Mutating a nanobody against a Telluria group DUF469 domain-containing protein

Target sequence: MSRSHHRANRRQRKKMHLGEFQELGFMVDAKLAAGQDEAQRDSLLYRFLLEAIEANGLAFGGGMNSDFSGFVVSDKAYGKVEERHRELVRAWLEGQDALQQVQVGELRDAWYGWG

Starting nanobody (VHH): QVQLQESGGGLVQAGGSLRLSCAASGGTFSSLRLAWFRQAPGKAREFAAGIGWSGSSTDYEDSVKGRFTISRDNAKNTMYLQMNSLKPEDTAVYYCAAVDSVGDGSGGFGIYKLYWGKGTQVTVSS

Modelled complex:
Amino acid sequence: MSRSHHRANRRQRKKMHLGEFQELGFMVDAKLAAGQDEAQRDSLLYRFLLEAIEANGLAFGGGMNSDFSGFVVSDKAYGKVEERHRELVRAWLEGQDALQQVQVGELRDAWYGWG
Amino acid sequence: QVQLQESGGGLVQAGGSLRLSCAASGGTFSSLRLAWFRQAPGKAREFAAGIGWSGSSTDYEDSVKGRFTISRDNAKNTMYLQMNSLKPEDTAVYYCAAVDSVGDGSGGFGIYKLYWGKGTQVTVSS
């Protein structure tokens, strides 16, 4: 007997990160103010990770070349990233005199939503 | 998994000096960004000094500039904090911290992770 149509069951949804197992994330982008060097950028990273990211059950990834940019997702499989997390991260970034032009992106699907 | 162990804390009179050490294991030490944080009684943990993976880039919290010197010896997998001209307000638990970039399996970039030691007490008496 062939199955031509069916909804994805719970196990399939969990494996594919669909429905109740969707994981969300968002991009952040900010520019270092003039006069900030590599060590001062690193100091911002330590504080960002401690105070805004890991304290809230989040993870941050991306490159730290000359700009403060990357993506934010949950630090747990199937964890929930919500609008409140965007606001917490935005508030932290906007509170830093060393950062300018802070942009915090919309919530997007972390597995399928970057294309 | 990076593991960090501080040593060298103790009781010292104001104006004195101490040298803290942080031994690291369980990772690639030369690729770590390293820092000292401190936590005074009843306060949040705060950045004190940081050093880049090569040892040439350093940064200091304003209250410790000129008095504290961070360094690293990649051959010994050890970071140091030389603390001179100590003041009572330097009294805190000092924590070694490391940031490493851990790949996410998709290549091209990584997730940043903070690792902490257990802390070493520094007490500066007046």

The site combined a helical stretch of the target, from E38 to E54, with a strand and loop from A59 to N65 and the nearby F71. In the starting model, binder R33, A35, F37, F47 and V99 surrounded target Y46, and R33 formed a salt bridge with target D42. From CDR3, binder Y112 lay against target L45 and L49 and paired its backbone with target F60.

All structures and outcomes here were computed, and none was measured at the bench. Numbering is sequential along each chain, not an antibody scheme. Mutations were always in the binder, and each round was built on and compared with the incumbent, the best design so far.

1. With G52->I, computed binding went up, and the mutant became the incumbent. This CDR2 glycine had made no steady contact, whereas isoleucine rested on target E38 and A39. Covering that end of the helix apparently outweighed the loss of two hydrogen bonds, from binder S57 and Y112 to the target backbone at A39 and M64.

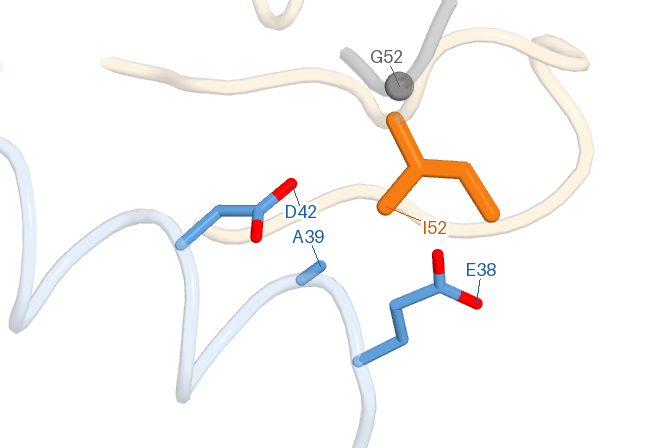
G52->I beside target E38, A39 and D42, with the old side chain in gray, the new one in orange and target residues in blue. Throughout, dashed lines are the polar contacts of just the one model drawn; the text follows the consensus of the predictions, so the two can differ.

2. I52->L + I111->A + Y112->N was predicted to bind far more weakly and was dropped. Leucine kept the contacts with target E38 and A39. In CDR3, alanine gave up the packing on target F60 and F71, while asparagine kept the backbone pairing but lost target L45 and G61. The loss of nonpolar surface in CDR3 was the likely cause, though no mutation was isolated.

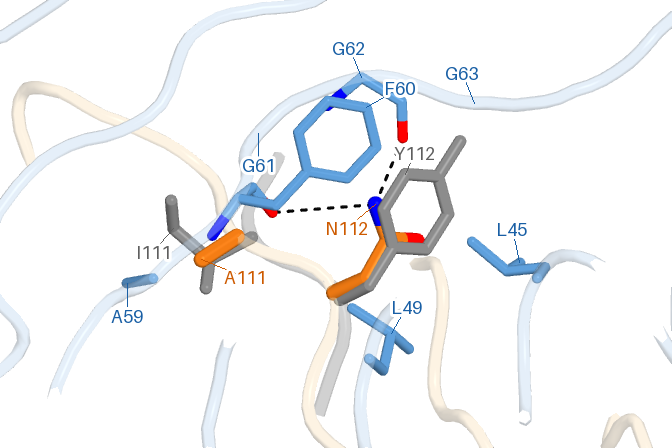
Y112->N and I111->A with target L45, L49 and A59 through G63.

3. For V99->R + Y112->R, predicted affinity was much lower, so the incumbent stayed. Binder R99 gained a salt bridge to target D42 but left target L49, and binder R112 no longer covered target L45 or G61. The backbone bond from binder G110 to target G62 also disappeared. New polar contacts probably could not repay the cost of placing two charges against a hydrophobic patch.

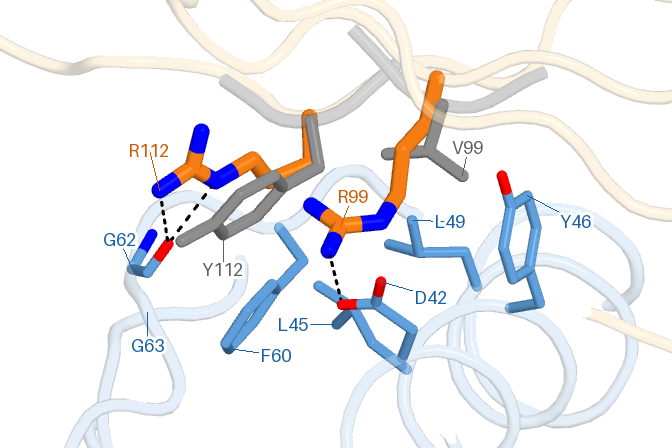
Y112->R and V99->R with target D42, L45, Y46, L49 and F60.

4. A35->Y + T58->Q was predicted to be severely damaging and was discarded. Binder A35 had sat against target Y46, while T58 in CDR2 only grazed target A39. The mutant could not be placed reliably on the target, so its contacts were unknown. A tyrosine may simply have been too large for the alanine's space.

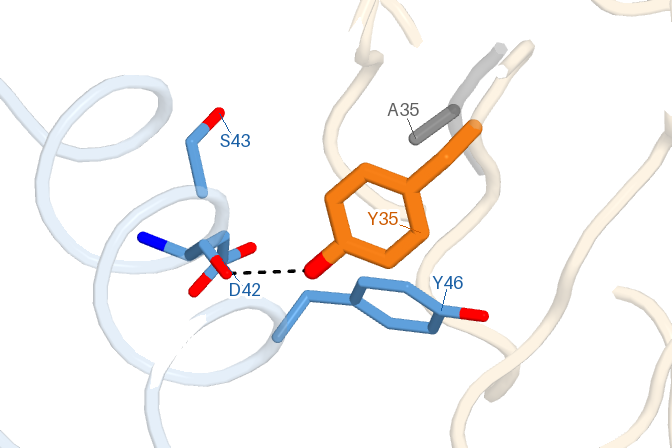
A35->Y near target D42, S43 and Y46.

5. F109->Y left computed binding about level and was not kept. Both rings at this CDR3 position lay against target F71, and tyrosine also reached target G62. The aromatic contact survived, and the hydroxyl seemed to add little.

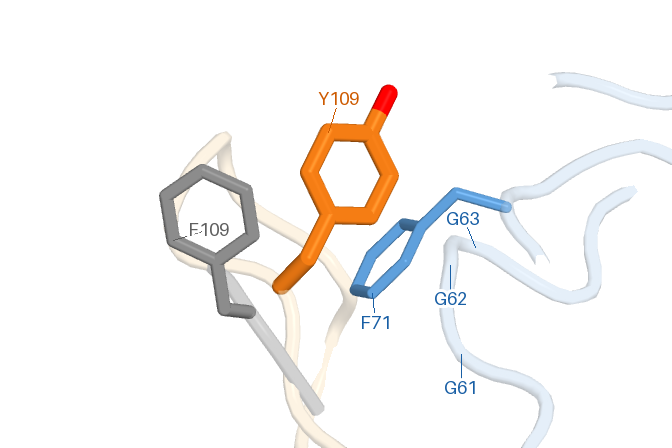
F109->Y with target G61, G62, G63 and F71.

6. After I51->F, computed binding went down sharply, and isoleucine was retained. This CDR2 residue had only brushed target Y46, and the mutant gave no dependable binding geometry. Contacts did not explain the loss, though a larger ring might have disturbed the nanobody's own packing.

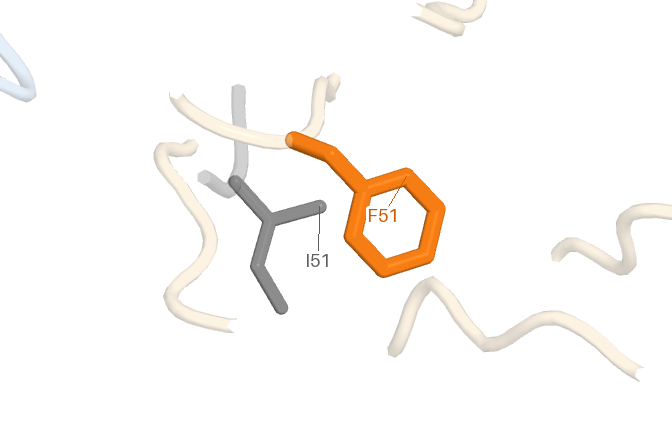
I51->F, with no target residue near enough to be drawn.

7. S57->H + V99->N + I111->T was predicted to bind far worse and was set aside. Binder S57 had been marginal, near target D37 and A39, but V99 had covered target Y46 and L49, and I111 target F60 and F71. No trustworthy complex emerged. Making two hydrophobic contacts polar was a plausible cause, although the histidine could have contributed.

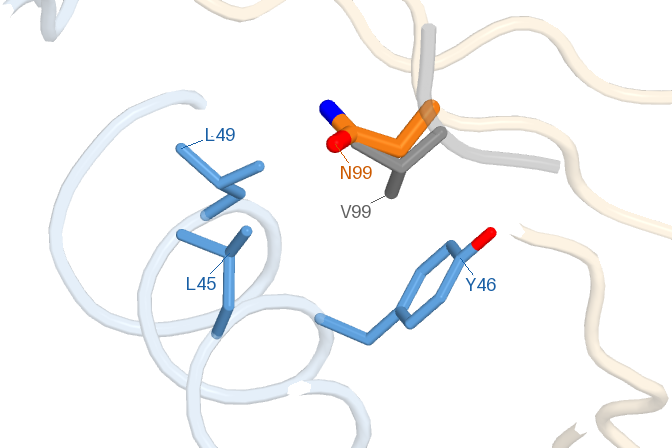
V99->N with target L45, Y46 and L49.

8. I52->T + T58->R was predicted to be tolerated, with no clear gain, and the incumbent stood. Threonine touched target E38 and A39 as isoleucine had, and arginine stayed at the fringe of target A39. A smaller branched side chain thus appeared sufficient at position 52.

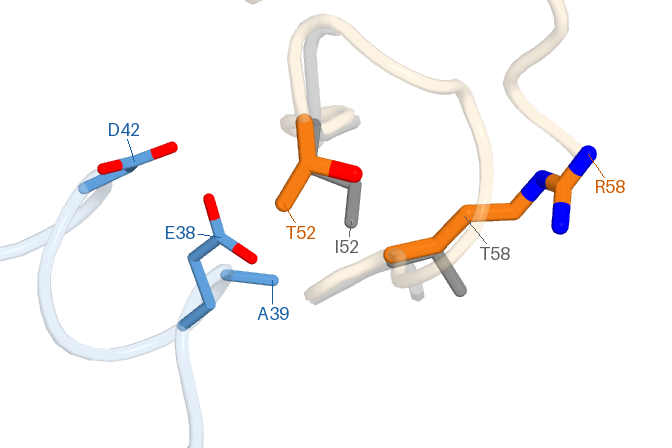
I52->T and T58->R near target E38, A39 and D42.

9. R33->L + I52->G + L114->I gave a far lower predicted affinity and was rejected. In CDR1, leucine still touched target D42 and Y46 but could not form the salt bridge. Glycine lost the packing on target E38 and A39, while binder I114 still covered target L49 and L50. Undoing round 1 probably explained part of the drop, and the missing charge pair may have added to it.

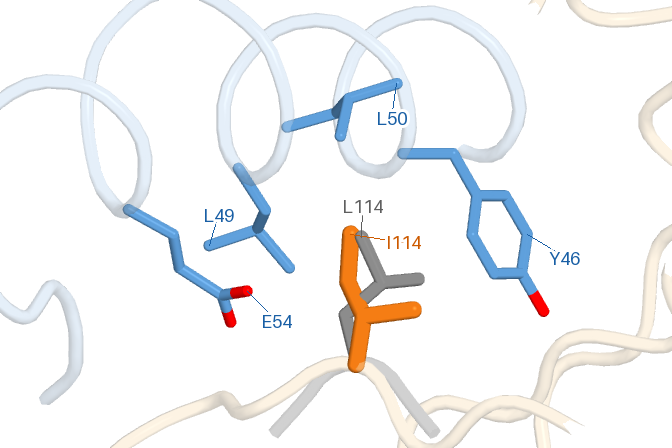
L114->I with target Y46, L49, L50 and E54.

10. W53->R + G105->E + Y112->F was predicted to bind more tightly, and all three were carried forward. Binder position 53 still only skimmed target E38, and 105 still had no steady contact. Phenylalanine kept the tyrosine's contacts and added target M64. A purely nonpolar ring may have suited this leucine and methionine surface better, but the gain could not be assigned to one mutation.

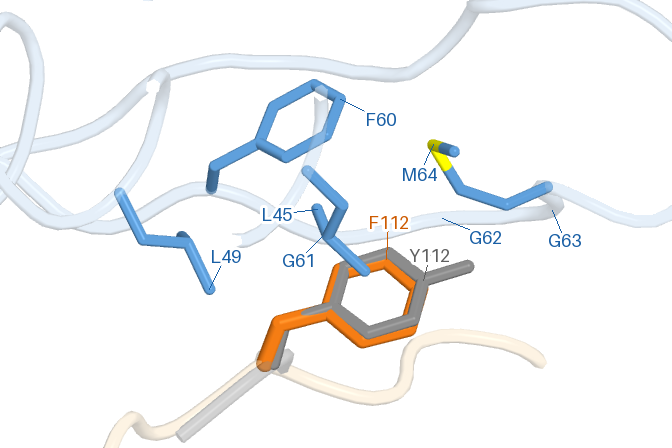
Y112->F with target L45, L49 and F60 through M64.

11. With S31->R + I52->T + S101->A, predicted affinity hardly moved, and none was adopted. Binder positions 31 and 101 had no stable contact before or after. Threonine again preserved the packing on target E38 and A39, consistent with round 8.

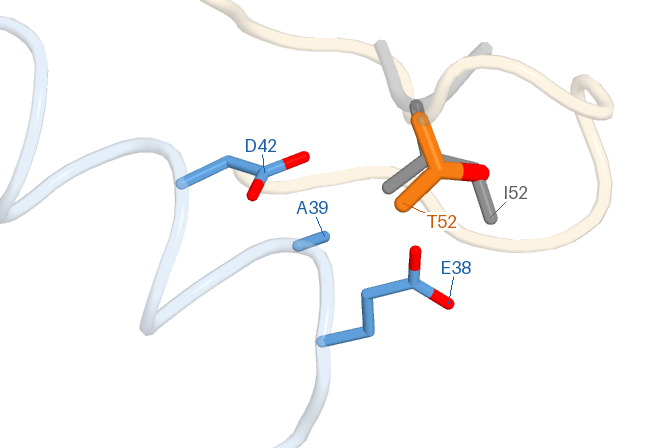
I52->T beside target E38, A39 and D42.

12. I52->G + S106->D + G107->D was predicted to bind worse and was not retained. Glycine made only glancing contact with the target helix, and neither CDR3 aspartate engaged the target. A new salt bridge from binder R53 to target E38 and a restored hydrogen bond from binder S57 to target A39 did not compensate. Lost packing at 52 again fitted the result, though the aspartates might also have altered the loop.

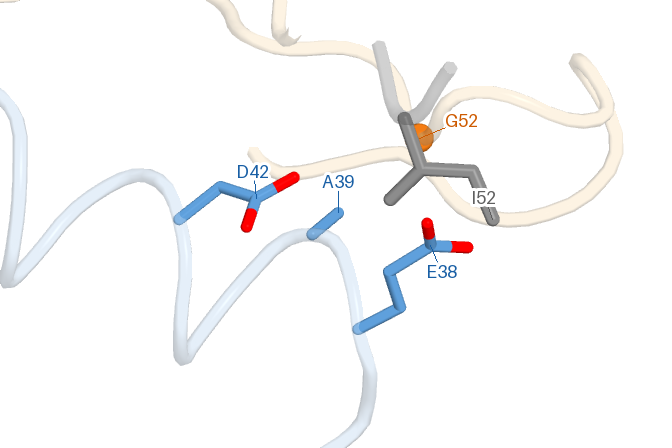
I52->G beside target E38, A39 and D42.

13. On making L34->R + F109->V + F112->H, computed binding went down, leaving the incumbent in place. Binder position 34 kept its backbone hydrogen bond to target Y46. Valine lost target F71, and histidine lost target L45 and M64 while gaining a hydrogen bond to the backbone of target G62. Reduced hydrophobic coverage was a reasonable explanation.

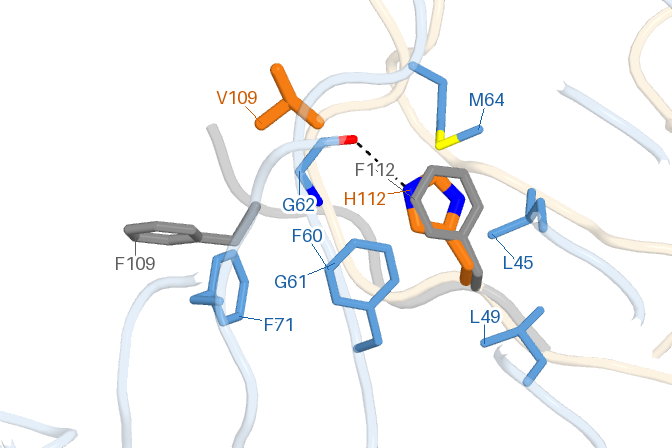
F112->H and F109->V with target L45, L49, F60, M64 and F71.

14. F112->I was predicted to bind about equally well, and phenylalanine stayed. Isoleucine kept the backbone pairing and packing with target F60 but lost the ring's other contacts, and the bond from binder G110 to target G62 went too. The contacts did not explain so mild an outcome, which suggested that an aromatic ring was not essential here.

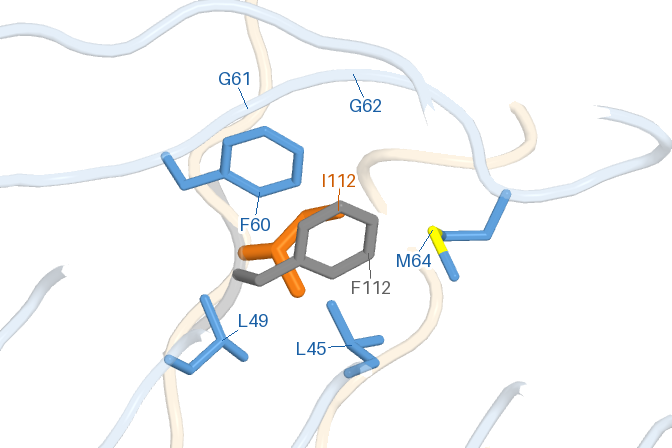
F112->I with target L45, L49, F60, G61, G62 and M64.

15. S101->A + G110->A was predicted to be advantageous and became the incumbent. Binder position 101 still made no steady contact, and A110 kept the backbone bond to target G62. Elsewhere, binder R33, E105 and F112 gained packing on target L45, G63 and G62, respectively. Since S101->A had been part of a neutral set in round 11, stiffening of CDR3 by A110 was an appealing but unproven explanation.

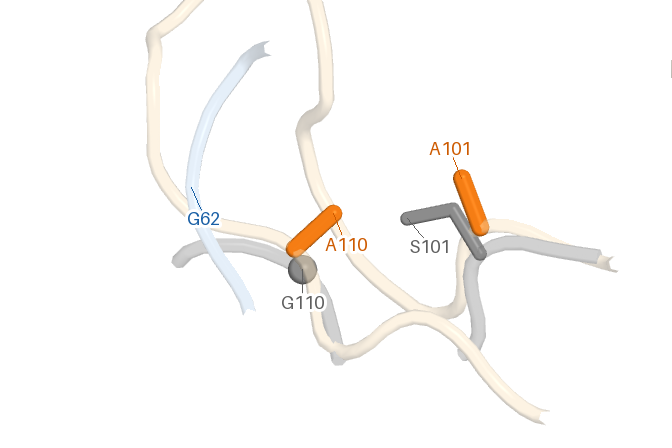
G110->A and S101->A with target G62.

The best design came from round 15. It carried G52->I + W53->R + S101->A + G105->E + G110->A + Y112->F and was predicted to bind far better than the start, with a confidently modelled interface.

Final nanobody: QVQLQESGGGLVQAGGSLRLSCAASGGTFSSLRLAWFRQAPGKAREFAAGIIRSGSSTDYEDSVKGRFTISRDNAKNTMYLQMNSLKPEDTAVYYCAAVDAVGDESGGFAIFKLYWGKGTQVTVSS

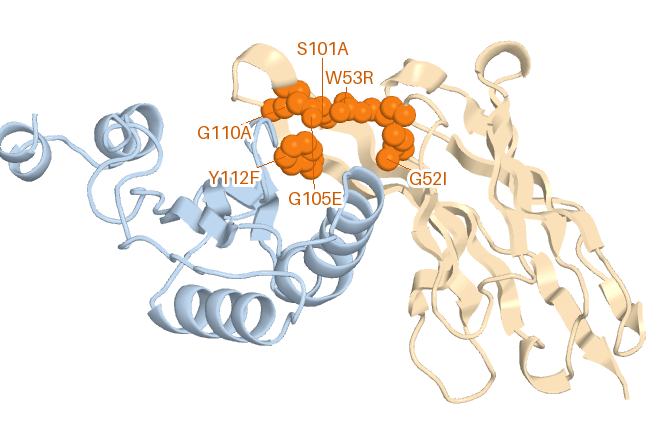
The whole final complex, with the target in pale blue, the binder in pale orange and side chains that differ from the start as orange spheres.

Overall, the predictions favored a binder that covered target L45, Y46, L49 and L50 with hydrophobic side chains, supplied by binder A35, F37, F47, V99, F112, L114 and W116, with R33 paired to target D42. Binder position 52 needed a side chain to meet target E38 and A39, and isoleucine or threonine served. Along the target strand, the favored design made backbone bonds from binder 110 and 112 to target G62 and F60 and kept isoleucine at 111. Phenylalanine or tyrosine suited binder 109, and phenylalanine or isoleucine suited 112.

The predictions disfavored glycine at binder 52 and phenylalanine at 51. On the weaker evidence of combined mutations, they also argued against bulk at 35, losing R33, shrinking 109 or 111, and putting strongly polar or charged side chains at 99 or 112, even when these added a hydrogen bond or salt bridge.